Student: Which surface does this antibody Fv cover on its target, a HEAT repeat domain-containing protein from Pseudomonas? Residues are numbered sequentially along each chain.

Target: MDANNPALDALIKVLKDKNEDPEVRVGAAVGLGHAGGPKALEALQAVLIHFSSSPAEIRAATAIAIGQLIGRETGDVTAAPRTQE

Starting binder: VH: EVQLQESGPSLVKPSQTLSLTCSVTGDSVTSSFWSWIRKFPGNKLEYMGYIDYQGVTVYHPSLKSRISITRDTSKNQYYLQLNSVTTEDTATYYCARLSGKYWGQGTSVTVSS VL: DIVLTQSPATLSVTPGDSVSLSCRASQSVDTNLHWYQQKSHESPRLLIKYASNRLSGIPSRFSGSGSGTDFTLSINSVETEDFGMYFCQQIQDRPRTFGGGTKLEIK

Tutor: It covers two stretches of loop and helix. One carries target K18, N19, D21, P22, E23 and V26; the other runs from S52 to R59 and includes E57. Nothing here is made or measured: structures and binding effects alike are predictions.

Student: Good or bad for predicted binding: heavy D52N and V56S with light Y50Q and N53T?

Tutor: Good, and this becomes the running best. Light Q50 lies against target K18 as the tyrosine did, while light T53 keeps the hydrogen bond to N19 and adds close contact. Light N32 gains a hydrogen bond to the backbone of target S53. Heavy 52 has no lasting contact either way, and heavy 56 lets go of target R82. No single substitution can take the credit.

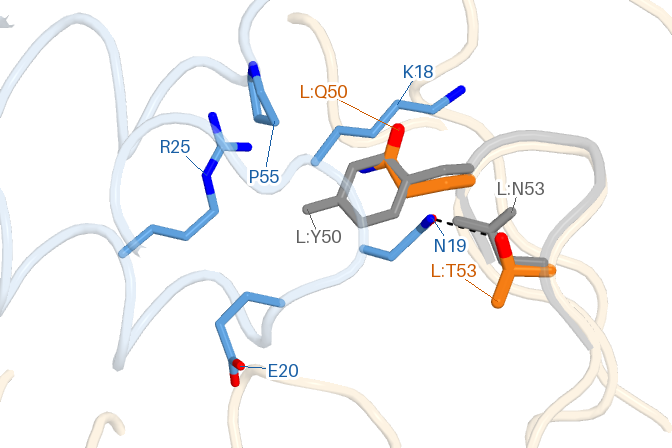
Light Y50Q and N53T near target K18 and N19, with old side chains gray, new ones orange and target residues blue. Each close-up shows one of several predicted models, with close polar atoms joined by dashes; only those that persist from model to model count as bonds in the text.

Student: Is predicted binding enhanced by light D93P?

Tutor: No, diminished. The aspartate in CDR-L3 forms a salt bridge with target R59, and proline makes no lasting contact. The lost charge pair is a likely cause, though proline may also strain the loop.

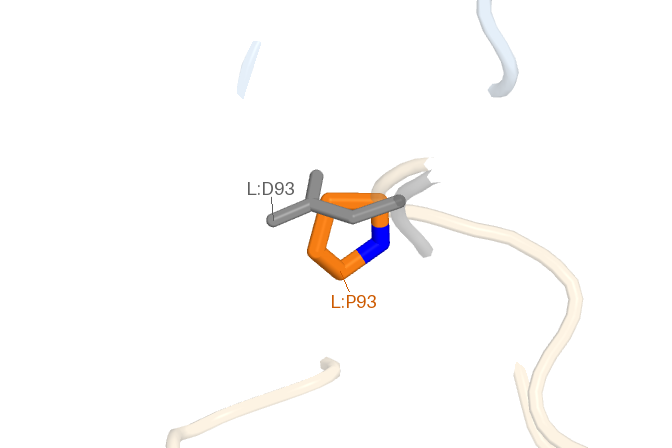
Light D93P, with the old binder laid onto the new pose and no target residue close enough to draw.

Student: Suppose heavy Y50S and S99D and light N32L and T53I are present. Is the binder expected to be poorer?

Tutor: Yes, far poorer, with no reliable placement on the target. Heavy Y50, light N32 and light T53 hydrogen-bond to target E57, S53 and N19, respectively, and heavy S99 sits against D21. Leucine and isoleucine side chains cannot make such bonds, and an aspartate beside D21 may be repelled, but these are only inferences.

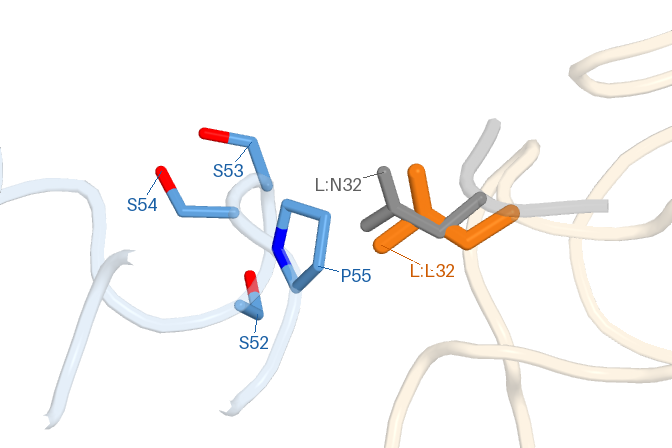
Light N32L beside target S52, S53, S54 and P55.

Student: Are heavy S32D, Y50W and L98D with light R96H predicted to improve on the running best?

Tutor: No, a large step backward, and the binding arrangement is uncertain. Heavy S32 hydrogen-bonds to target E23, heavy L98 rests on P22, and heavy Y50 and light R96 engage E57. Adding aspartates near an acidic patch while changing those partners of E57 plausibly makes a poor match.

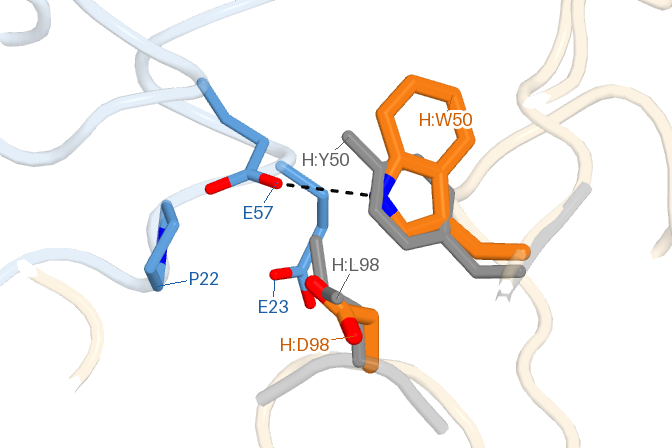
Heavy L98D and Y50W near target P22, E23 and E57.

Student: Heavy N52D with light Q50Y, T53Q and R94S: good or bad in the prediction?

Tutor: Bad, by a wide margin. The first two restore starting residues, and contacts with target K18 and N19 partly persist. Light R94, however, lies against target A56 and forms a salt bridge with E57, whereas serine only grazes A56. Heavy Y50 also loses its hydrogen bond to E57. I suspect the weakened hold on that glutamate, though R94S is not isolated.

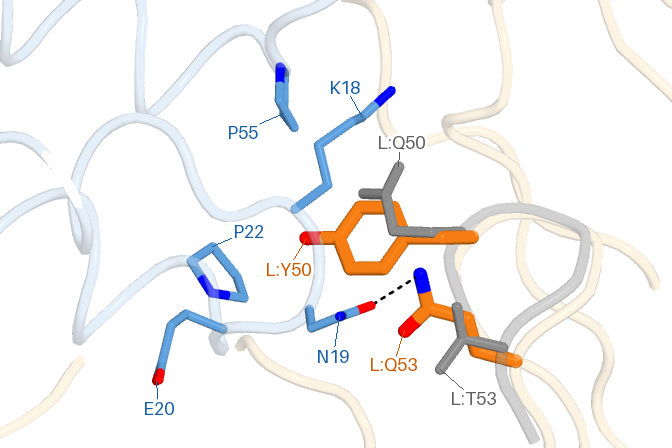
Light Q50Y and T53Q near target K18, N19 and P22.

Student: Does heavy Y53L enhance the modelled binding?

Tutor: No, it is essentially unaltered, so the running best stays. The tyrosine in CDR-H2 hydrogen-bonds to the backbone of target G27, while leucine merely brushes E23. That bond appears dispensable.

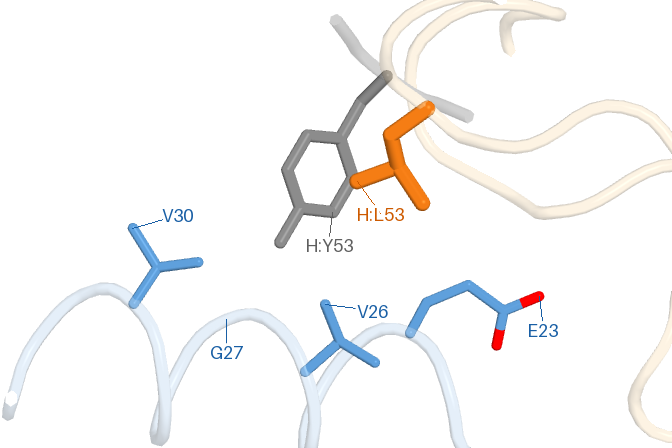
Heavy Y53L near target E23, V26, G27 and V30.

Student: With heavy Y53R instead, would we expect a poorer binder?

Tutor: No, about as good as before, and the tyrosine stays. Arginine trades the G27 bond for one to the backbone of target E23, lies along that residue and forms a salt bridge with E85. The new contacts bring no clear gain, which suggests a tolerant position.

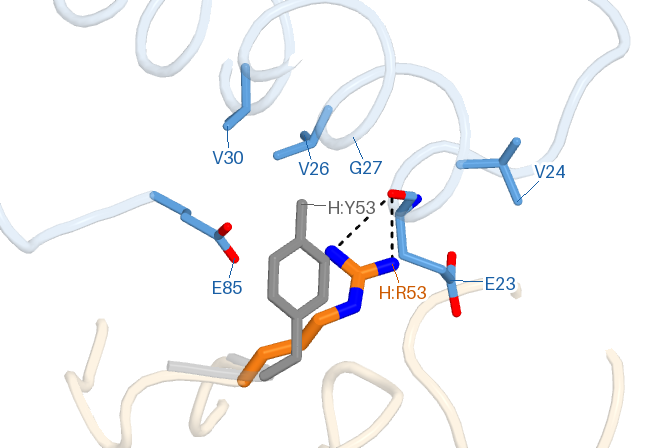
Heavy Y53R near target E23, G27 and E85.

Student: Is the design with heavy F33A, Y53V and R97L and light D30S a predicted improvement?

Tutor: No, it falls far behind. Heavy F33 covers target E23 and V26, and heavy R97 forms salt bridges with D21 and E23; their replacements hardly reach E23. Heavy V53 is out of contact, while light S30 still meets target S53. Since heavy 53 tolerates other changes, losing the ring and the positive charge is the likelier explanation.

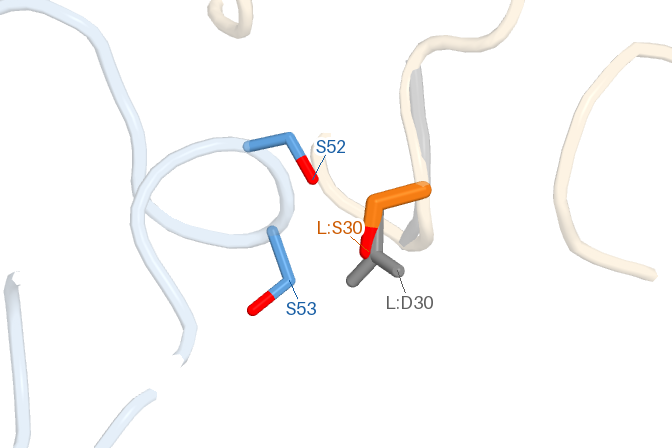
Light D30S beside target S52 and S53.

Student: Is light D93V good or bad for computed binding?

Tutor: Bad. Valine only skims target A56 and R59, and the salt bridge is gone. It lacks proline's backbone restriction yet also does worse, so the shared loss of negative charge opposite R59 is the simplest explanation.

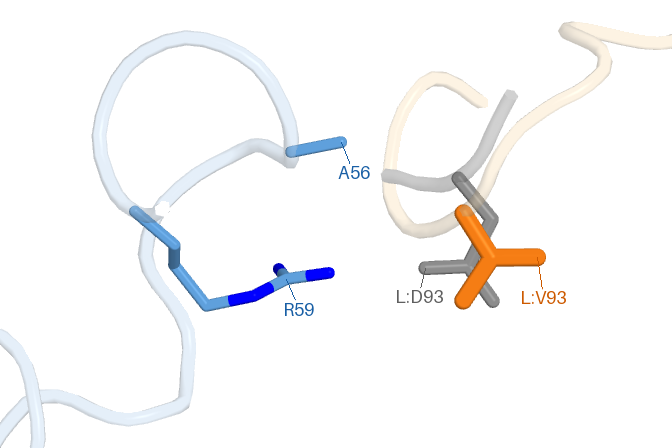
Light D93V beside target A56 and R59.

Student: Do heavy Y53H and S99L with light D30E and T53S enhance predicted binding?

Tutor: No, it is greatly diminished. Heavy H53 loses the bond to target G27, and heavy L99 contacts P22 where serine met D21. Light E30 touches target S52 as well as S53, and light S53 keeps the hydrogen bond to N19 but fits less closely. These modest shifts do not readily explain so large a drop.

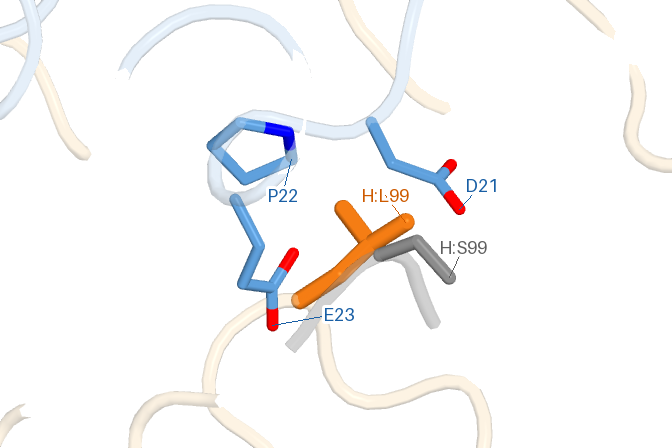
Heavy S99L near target D21, P22 and E23.

Student: Suppose we have heavy Y53W with light D30L, Q50R and R96N. Is that a poorer binder in the prediction?

Tutor: Yes, much poorer. The tryptophan settles against target V26 and V30, and light L30 still touches S53. But light R50 brings positive charge close to target K18 and R25, and light N96 gives up the salt bridge to E57. CDR-H3 also loses close contacts with D21 and P22. Charge repulsion may contribute.

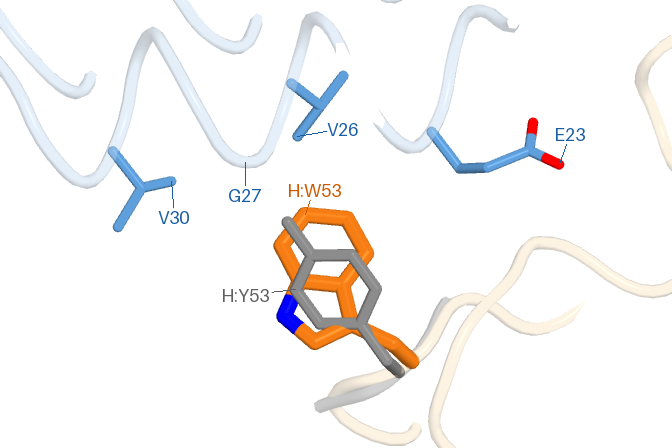
Heavy Y53W near target V26, G27 and V30.

Student: Would heavy F33W, Y50R and R97G with light Q50E be expected to beat the running best?

Tutor: No, they are a long step backward. Heavy R50 pairs with target E57, light E50 pairs with K18, and heavy W33 contacts V26 and E57. However, glycine forfeits heavy R97's salt bridges to D21 and E23, and light R96 loses its own to E57. The new charge pairs apparently fail to make up for what is disturbed.

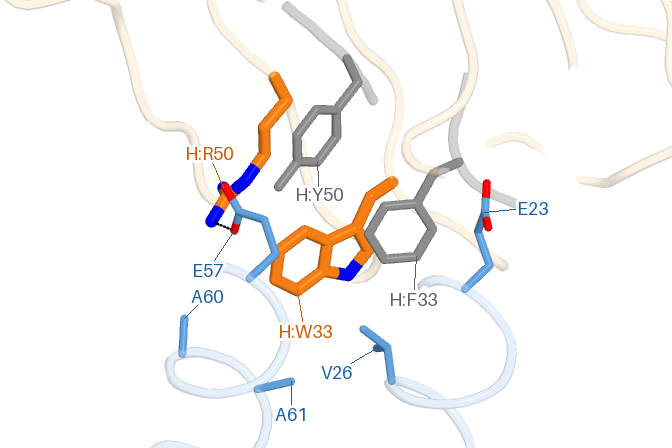
Heavy F33W and Y50R near target E23, V26 and E57.

Student: Good or bad for modelled binding: light R96L?

Tutor: Neither, so it is not carried forward. Leucine drops the salt bridge to target E57 and has no lasting contact of its own. Heavy Y50 and light R94 still engage E57, which may make this arginine redundant. Its loss alone therefore seems unlikely to explain the earlier declines.

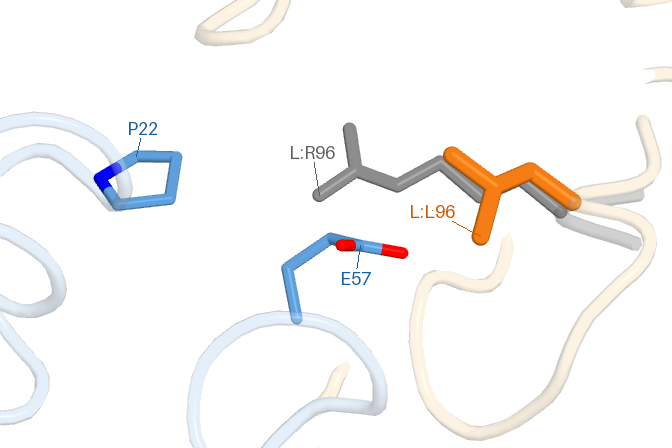
Light R96L near target P22 and E57.

Student: Is computed binding enhanced by heavy S99H with light D30E, T31G and T53M?

Tutor: No, sharply diminished. The histidine hydrogen-bonds to target D21 and touches P22, but heavy K101 loses its salt bridge to D21 and heavy L98 leaves P22. Light M53 rests against K18 and N19 without threonine's hydrogen bond, while light 30 and 31 change little in their contacts. A larger residue at heavy 99 may displace its neighbors.

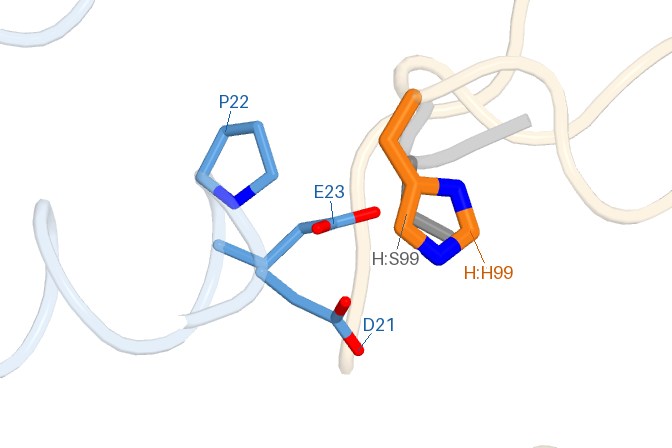
Heavy S99H near target D21, P22 and E23.

Student: If light K49Q is present, does the predicted binding become poorer?

Tutor: No, better, and this is the new running best. At this framework position, glutamine keeps lysine's contact with target N19 and the hydrogen bond to its backbone. Next door, light Q50 gains a hydrogen bond to the backbone of K18. Removing a positive charge near that target lysine may help the loop settle.

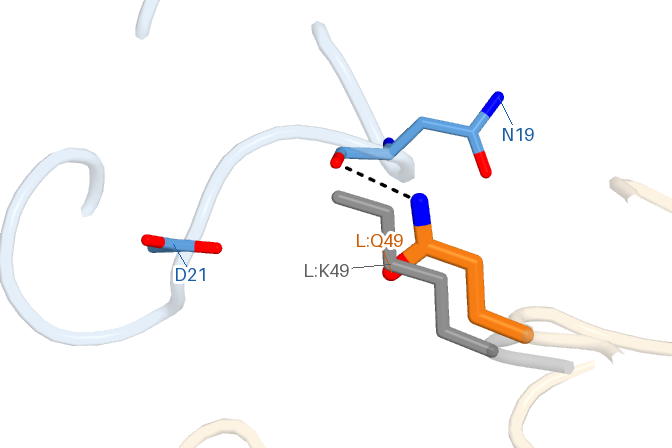
Light K49Q near target N19 and D21.

Student: Are heavy Y50G, S99Y and K101V with light R94I predicted to improve on that?

Tutor: No, they are a major step backward, with no dependable picture of the complex. Heavy Y50 and light R94 engage target E57, and heavy K101 pairs with D21; none of their replacements offers a polar side chain. Tyrosine also adds bulk where heavy S99 lightly touches D21, P22 and E23. Leaving those acidic residues with fewer partners probably matters.

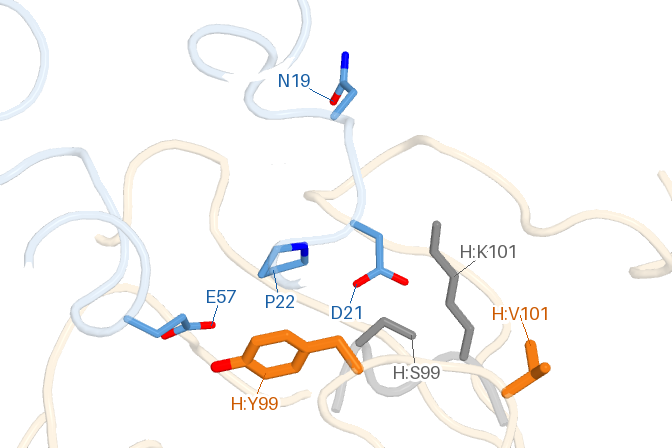
Heavy S99Y and K101V near target N19, D21 and P22.

Student: Which design is best overall?

Tutor: The one with heavy D52N and V56S and light K49Q, Y50Q and N53T. It is predicted to bind better than the start, and its interface is modelled with confidence.

Final binder: VH: EVQLQESGPSLVKPSQTLSLTCSVTGDSVTSSFWSWIRKFPGNKLEYMGYINYQGSTVYHPSLKSRISITRDTSKNQYYLQLNSVTTEDTATYYCARLSGKYWGQGTSVTVSS VL: DIVLTQSPATLSVTPGDSVSLSCRASQSVDTNLHWYQQKSHESPRLLIQQASTRLSGIPSRFSGSGSGTDFTLSINSVETEDFGMYFCQQIQDRPRTFGGGTKLEIK

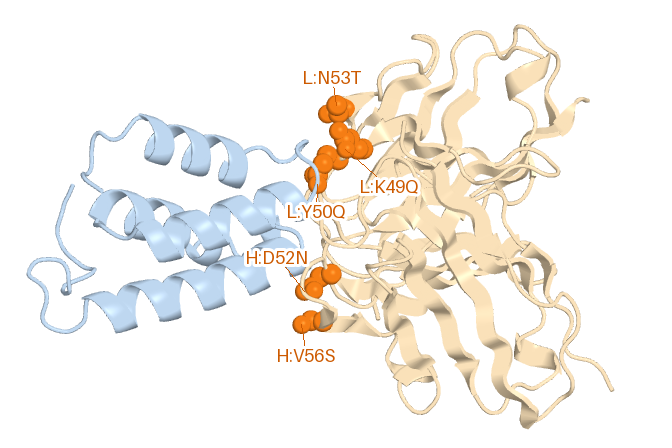
The whole final complex, with the target pale blue, the binder pale orange and side chains that differ from the start as orange spheres.

Student: What does this target want from a binder?

Tutor: The predictions favor an aspartate at light 93 opposite target R59, and neutral, polar side chains along K18 and N19: glutamine at light 49 and 50 and threonine at light 53. The evidence for light D93 and Q49 comes from single substitutions.

Designs with several changes suggest keeping positive heavy R97 and K101 at the acidic D21 and E23 patch, and hydrogen-bonding heavy Y50 and positive light R94 at E57. They also favor aromatic heavy F33 over V26, nonpolar heavy L98 against P22 and a small serine at heavy 99. Heavy 53 accepts leucine or arginine, and light 96 accepts leucine, without predicted gain.

The predictions argue against acids near D21 and E23, positive charge near K18, and giving up established polar partners for the sake of new contacts.